Q: The target is a C-type lysozyme inhibitor domain-containing protein from Moraxella lincolnii.

Target sequence: MKNLTKLIIATPAVALLAACATTPPVATTVGQIESFTCENDANVNAQYATNGDWANLTITMPELGLDNQAVTLKNAVTASGMRFVNDTNPNSTYEWHTKGDIGILSIVATDGNEYSVSCQK

Starting nanobody, numbered sequentially along the chain: QVQLQESGGGLVQAGGSLRLTCALSERDDSLRYLGWFRQPPGKEREFVASLRVSDGGTHYTDSVKGRFTISRDNAENTLYLQMNSLKTEDTAVYYCAASRSLSSTEDFEYLYWGQGTQVTVSS

Folding the sequences together gives this model.
């Protein structure tokens, strides 16, 4: 079973399949959901691939009108901690940069303005 | 990859001024922020100032507002920190740094770092 892209679905179990005998499915391996409380009444729930390749975020950020907005971000270069970016929309960019219990959520919104909040577990 | 080199540190009396210079070895269009950090004796490195590459917008830590000015010379590919009204608590190793991140105040957001220059403010 793969984690396919656009939906964060915690697939509770596994396979259904009676028929599934000889080749058990390969589950997409994800960590626990980590909850962050952020400035300006924002919050982030983050779930990471255990191989480090991506993060699934659920973002509430009233400053931008986001309410449980789901976004998948890809690993990006960093010198310290972990950094994830989604820039697939040409007019907006999401960045999640974490170290220890601190995370920084940054968004370039469609109006071109930059918004950042500091977050803590 | 870009390399950063600070200069201009030294010994100065309280109330005095210094200008730090950071030379960037090449242009890197992926950079979004240039910044200054400092490490006081026995303390962790802390944010001082940042400059957003796209529009020149600046941000300062509260303890230096009104005394320090970050600026850039695009023709010389150089970042500056003008430090006025220096206090003994400004004594630190000062680092310039560059980032691709969308925000600018945490040291873990910066990808490239200089070696540092010592600033000592005597009473």
């Amino acid at each position: 079973m793969k984690n396919l892209t656009k939906l964060i679905i915690a697939t509770p179990a596994v396979a259904l399949l009676a028929a599934c005998a000889t080749t058990p499915p390969v589950a997409t391996t994800v960590g626990q959901i980590e909850s962050f409380t952020c400035e300006n009444d924002a919050n982030v729930n983050a779930q990471y691939a255990t191989n480090g390749d991506w993060a699934n975020l659920t973002i509430t950020m009233p400053e931008l009108g986001l309410d449980n907005q789901a976004v998948t971000l890809k690993n990006a270069v960093t010198a310290s901690g972990m950094r994830f970016v989604n820039d697939t929309n040409p007019n907006s960019t999401y960045e999640w940069h974490t170290k220890g219990d601190i995370g920084i959520l940054s968004i370039v919104a469609t109006d071109g303005n930059e918004y950042s909040v500091s977050c803590q577990k | 990859q870009v390399q950063l080199q600070e200069s201009g540190g030294g010994l100065v009396q309280a109330g005095g001024s210094l200008r730090l210079t950071c030379a960037l070895s090449e242009r890197d269009d992926s950079l979004r922020y240039l910044g200054w950090f400092r490490q006081p004796p026995g303390k962790e490195r802390e944010f001082v100032a940042s400059l957003r590459v796209s529009d020149g917008g600046t941000h300062y830590t509260d303890s230096v507002k009104g005394r320090f000015t970050i600026s850039r010379d695009n023709a010389e590919n150089t970042l500056y920190l003008q430090m006025n009204s220096l206090k003994t608590e400004d004594t630190a190793v000062y680092y310039c740094a560059a980032s691709r991140s969308l925000s600018s105040t945490e040291d873990f957001e910066y990808l490239y770092w200089g070696q540092g220059t010592q600033v000592t403010v005597s009473s």

A: Every structure and every effect on binding here is a computer prediction, not a measurement.

Q: The first step makes R32K in the nanobody's CDR1 and L102W in its CDR3. What happens?

A: The pair is predicted to weaken binding greatly, so the starting design remains the parent, the best design so far. Binder Arg32 forms a salt bridge with target Glu114, whereas Lys32 finds no lasting partner despite having the same charge. Binder Leu102 rests on target Thr93, Glu95, Ser106 and Val108. Trp102 keeps the backbone hydrogen bond to Glu95 but trades Thr93 and Ser106 for Glu114, and binder Ser103 loses its hydrogen bond to Ser106. The shorter lysine may not reach, or the bulky indole may shift the loop.

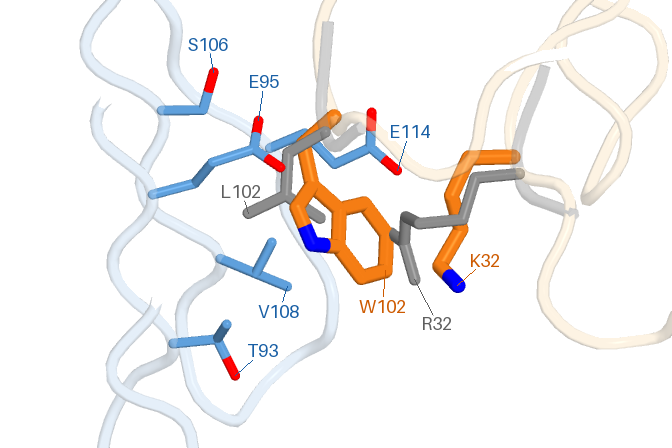
R32K and L102W near target Thr93, Glu95, Ser106, Val108 and Glu114, with old side chains in gray, new ones in orange and target residues in blue. Dashes in these pictures mark polar contacts in a single prediction; only those that persist from model to model count as bonds in the text.

Q: What about S101E with L111H, both in CDR3?

A: Binding is predicted to weaken sharply, and neither mutation is kept. In the parent, Ser101 hydrogen-bonds to target His97, and Leu111 lies against the target loop of Val77, Thr78 and Ala79. The variant cannot be placed reliably, so its contacts are unknown. Glutamate might be repelled by nearby target Glu95, and histidine might be too polar for that loop.

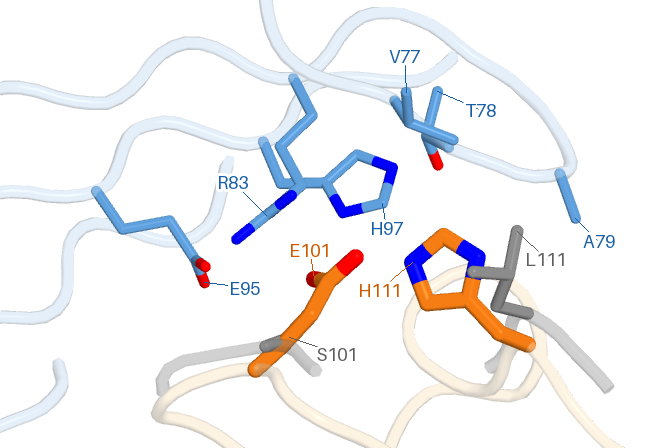
S101E and L111H with target Val77, Thr78, Ala79, Arg83, Glu95 and His97.

Q: How does R100P, also in CDR3, fare alone?

A: It is predicted to leave binding about the same, and the parent stays. Binder Arg100 leans on target Val77, while Pro100 sits against target Arg83. Since so different a residue does about as well, the arginine probably contributes little overall.

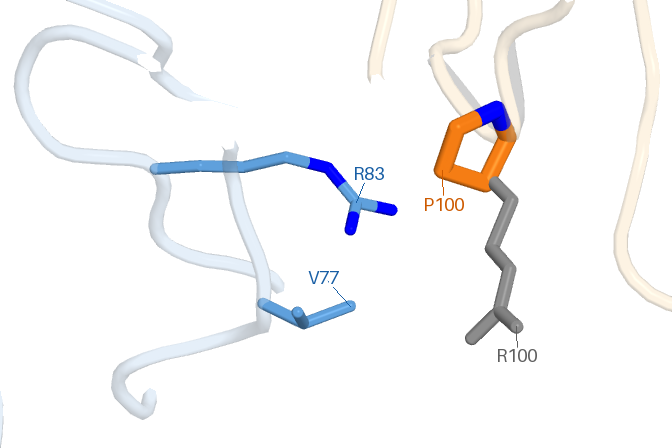
R100P beside target Val77 and Arg83.

Q: And S103I, further along that loop?

A: This mutation is predicted to weaken binding severely and is dropped. Binder Ser103 hydrogen-bonds to target Ser106, which an isoleucine side chain cannot do. The variant has no dependable binding geometry to inspect, but the position may need a small residue, a hydroxyl or both.

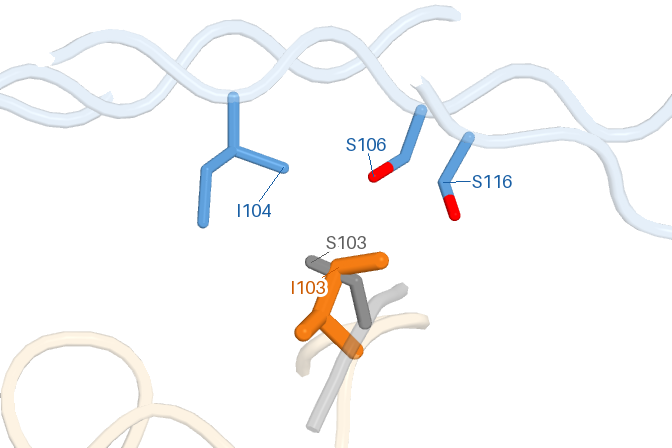
S103I with target Ile104, Ser106 and Ser116.

Q: What does S54R do in CDR2?

A: Predicted binding is essentially unchanged, so the parent keeps its serine. Binder Ser54 has no consistent contact with the target, and Arg54 only grazes target Glu114. An extra positive charge near that acid seems to offer little without a proper salt bridge.

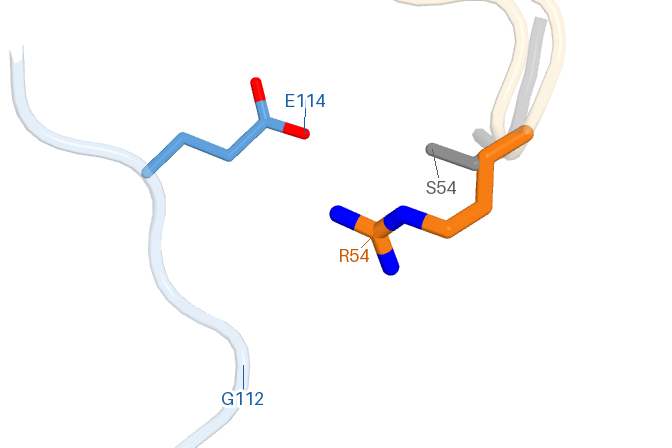
S54R near target Gly112 and Glu114.

Q: The next step combines R52N in CDR2 with L102A. What is the result?

A: Together they are predicted to weaken binding by a wide margin, and both are discarded. The parent's Arg52 makes a salt bridge with target Glu114, and its Leu102 covers the target strands around Thr93 and Val108. Asparagine has no charge and alanine offers much less nonpolar surface, so either loss could be responsible. The variant's placement is too uncertain to say more.

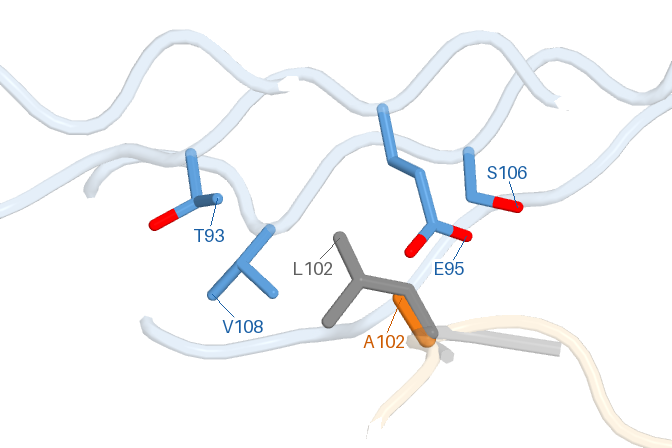
L102A, with the variant superimposed on the parent's pose, beside target Thr93, Glu95, Ser106 and Val108.

Q: What comes of S103R with L111F?

A: A large weakening is predicted, and the parent stands. Again no trustworthy complex emerges. Arginine replaces the small binder serine that bonds to target Ser106, and phenylalanine puts a rigid ring where leucine meets target Val77, Thr78 and Ala79. The S103I result casts suspicion on position 103, although it does not clear the phenylalanine.

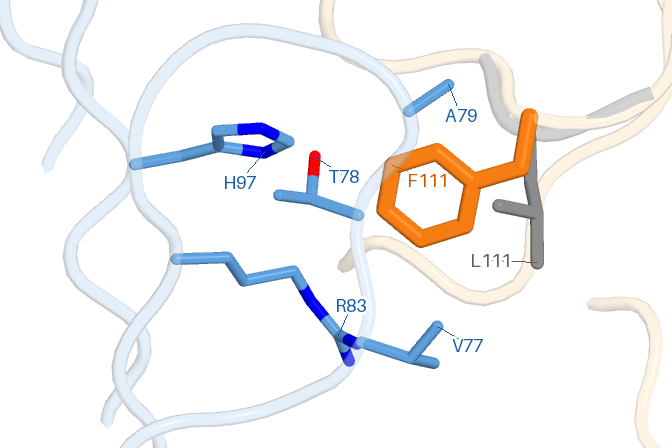
L111F, with the variant overlaid on the parent's pose, among target Val77, Thr78, Ala79, Arg83 and His97.

Q: How about R100D with L102Y?

A: This pair is predicted to strengthen binding, and the variant becomes the parent. Where binder Arg100 touched target Val77, Asp100 engages target Arg83 through a salt bridge and a backbone hydrogen bond. Binder Tyr102 preserves leucine's packing on target Thr93, Glu95 and Val108 and its backbone bond to Glu95, though not the packing on Ser106.

Nearby, binder Ser101 switches its hydrogen bond from target His97 to Glu95, binder Leu111 leaves target Val77, and binder Arg32 comes close to the like-charged target Arg83. The new salt bridge is a plausible source of the gain, but neither mutation is tested alone.

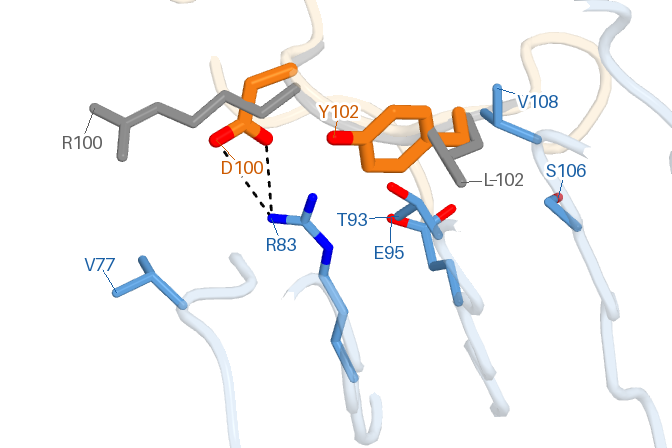
R100D and L102Y with target Val77, Arg83, Thr93, Glu95, Ser106 and Val108.

Q: From that parent, what do R52M and D100S do?

A: They are predicted to weaken binding greatly and are not carried forward. Binder Ser100 only brushes target Arg83, losing the aspartate's salt bridge and backbone bond, and binder Ser101 loses its bond to target Glu95. Binder Arg32 moves away from Arg83 and pairs with target Glu114, evidently without making up the difference. Position 52 hardly touches Glu114 as either arginine or methionine, so the contacts point more toward the loss of Asp100.

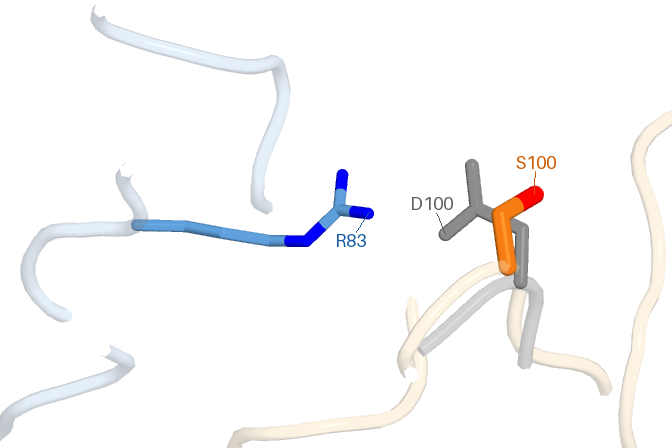
D100S next to target Arg83.

Q: What happens with Y33F in CDR1 plus Y102W?

A: Binding is predicted to weaken, so both tyrosines stay. Binder Tyr33 hydrogen-bonds to target Glu114, while Phe33, lacking the hydroxyl, makes no stable contact. Binder Trp102 retains the tyrosine's contacts and adds packing on Glu114. The missing hydrogen bond is the visible loss, but tryptophan also featured in the first step, and its bulk may carry a cost.

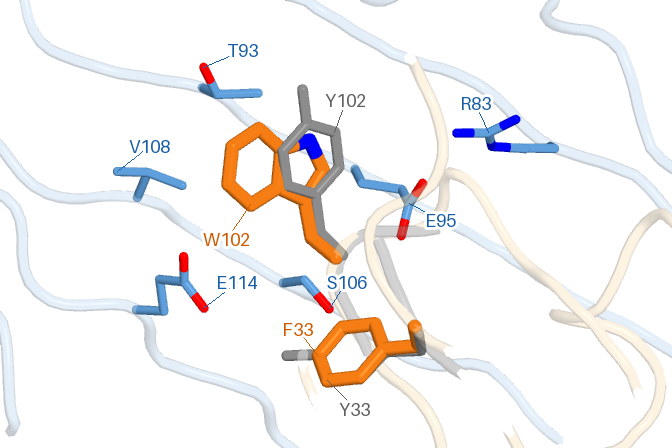
Y33F and Y102W with target Arg83, Thr93, Glu95, Ser106, Val108 and Glu114.

Q: And S103N together with L111M?

A: This step is predicted to weaken binding substantially, leaving the parent in place. In this parent, Ser103 only skims target Glu95, Ile104, Ser106 and Ser116, whereas Asn103 presses against Ile104 and Ser116. Binder Met111 contacts target Val77 instead of leucine's Thr78 and Ala79. Closer contact at 103 may mean crowding, which would fit the isoleucine and arginine results, though the shift at 111 could matter too.

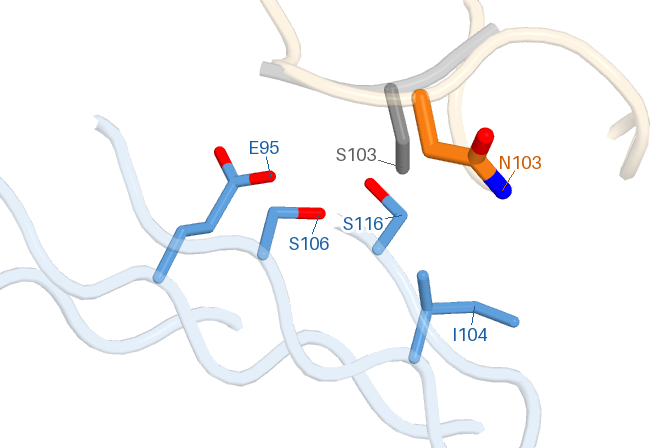
S103N among target Glu95, Ile104, Ser106 and Ser116.

Q: What does E109L do by itself in CDR3?

A: It is predicted to strengthen binding and joins the parent. Binder Glu109 lies against target His97 but holds its negative charge near target Glu95. Leu109 keeps the His97 contact, removes that charge and reaches target Ile104. Less repulsion and more nonpolar packing probably outweigh the loss of binder Phe108's backbone hydrogen bond to His97.

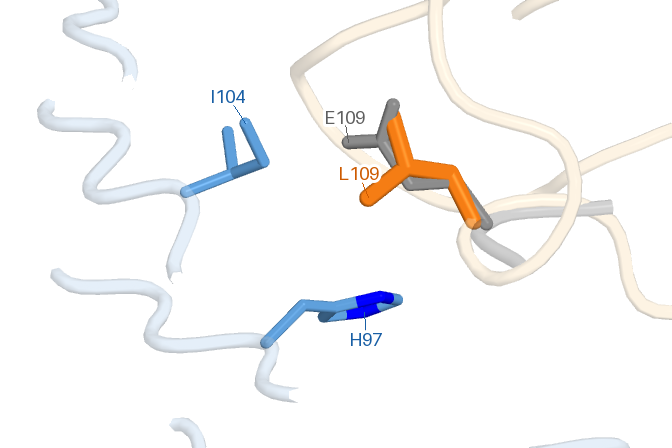
E109L beside target His97 and Ile104.

Q: How does the nanobody respond to R52K with S104W?

A: The prediction is that they strengthen binding, so both are carried forward. The parent's Arg52 barely reaches target Glu114, while Lys52 forms a salt bridge with it. Binder position 104, in CDR3, has no persistent target contact as serine or tryptophan. The salt bridge is the readier explanation, but the tryptophan could contribute in a way the contacts do not show.

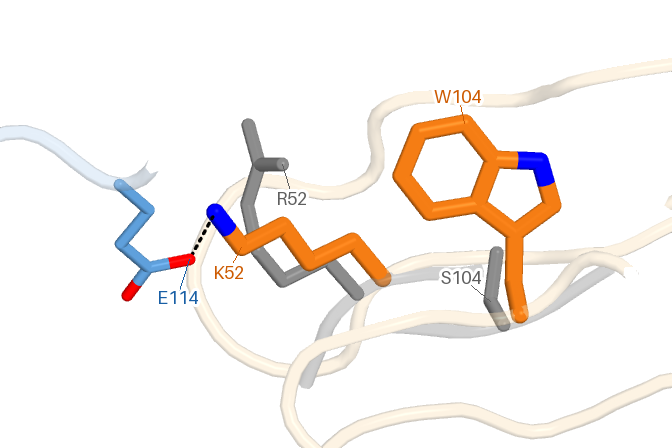
R52K and S104W with target Glu114.

Q: What about R32S with S101D?

A: These mutations are predicted to weaken binding sharply, and the parent is retained. Binder Arg32 has a salt bridge to target Glu114 in this parent, and Ser32 offers nothing in its place. Binder Asp101 hydrogen-bonds to target His97, but sets a negative charge beside target Glu95, the serine's former partner. Binder Tyr102 also loses its hold on Glu95 and picks up Glu114, while binder Asp100 loses its backbone bond to target Arg83. Repulsion may be displacing CDR3, compounding the lost salt bridge.

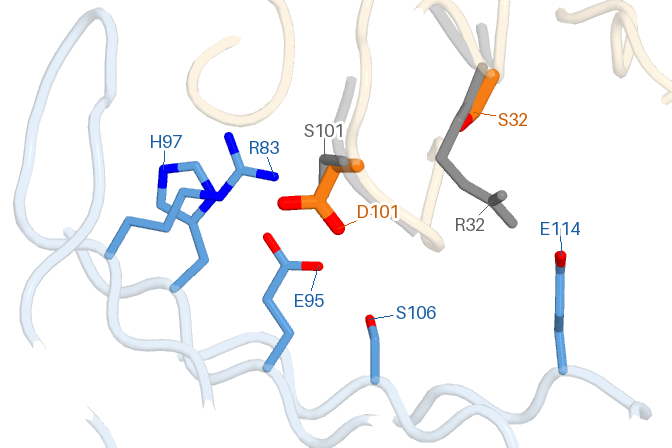
R32S and S101D with target Arg83, Glu95, His97, Ser106 and Glu114.

Q: And L109S alone?

A: Serine here is predicted to weaken binding greatly, so leucine stays. Binder Leu109 nestles against target His97 and Ile104, which Ser109 scarcely touches. Both residues are uncharged, suggesting that this position needs nonpolar bulk and that removing the original acid is not enough.

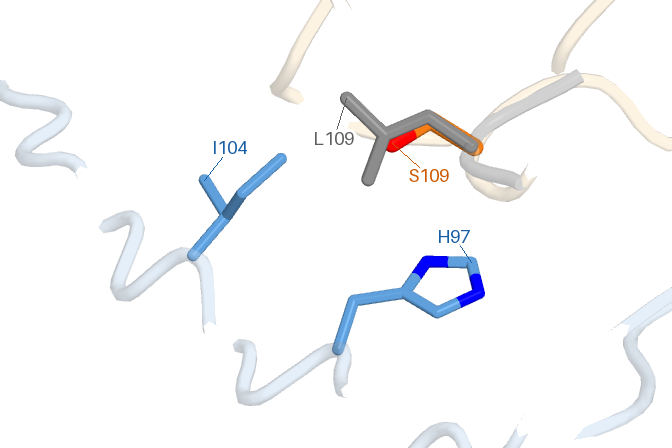
L109S near target His97 and Ile104.

Q: Which design is best overall?

A: It is the parent carrying R52K, R100D, L102Y, S104W and E109L. Together these are predicted to strengthen binding greatly over the start, and the interface is modelled with confidence.

Final nanobody: QVQLQESGGGLVQAGGSLRLTCALSERDDSLRYLGWFRQPPGKEREFVASLKVSDGGTHYTDSVKGRFTISRDNAENTLYLQMNSLKTEDTAVYYCAASDSYSWTEDFLYLYWGQGTQVTVSS

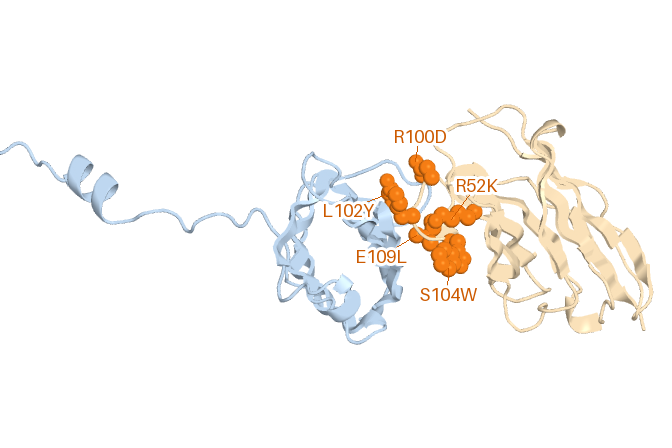
The whole final complex, with the target in pale blue, the binder in pale orange and side chains that differ from the start as orange spheres.

Q: What does this target want from a binder?

A: The predictions favor an interface carried mostly by CDR3 and supported by matched charges. Binder Asp100 pairs with target Arg83, while binder Arg32 and Lys52 pair with target Glu114. Target Glu95 is best met by neutral hydrogen bonds, from binder Ser101 and the backbone at 102.

They also favor sizeable nonpolar or aromatic side chains across the target's surface. Binder Tyr102 covers target Thr93, Glu95 and Val108, and binder Leu109 covers target His97 and Ile104, a preference supported by single mutations. Binder Leu111 meets target Thr78 and Ala79. Binder Phe108 spans target His97, Thr98, Lys99, Ile102 and Ile104, and binder Glu106 also touches Ile104, though neither position is varied.

The predictions argue against acids near target Glu95 at binder positions 101 and 109, a small polar residue at 109, and enlarging Ser103. On the less certain evidence of paired mutations, they also discourage replacing Arg32, Tyr33 or Leu111, removing the charge of Asp100 or of position 52, and putting alanine or tryptophan at 102.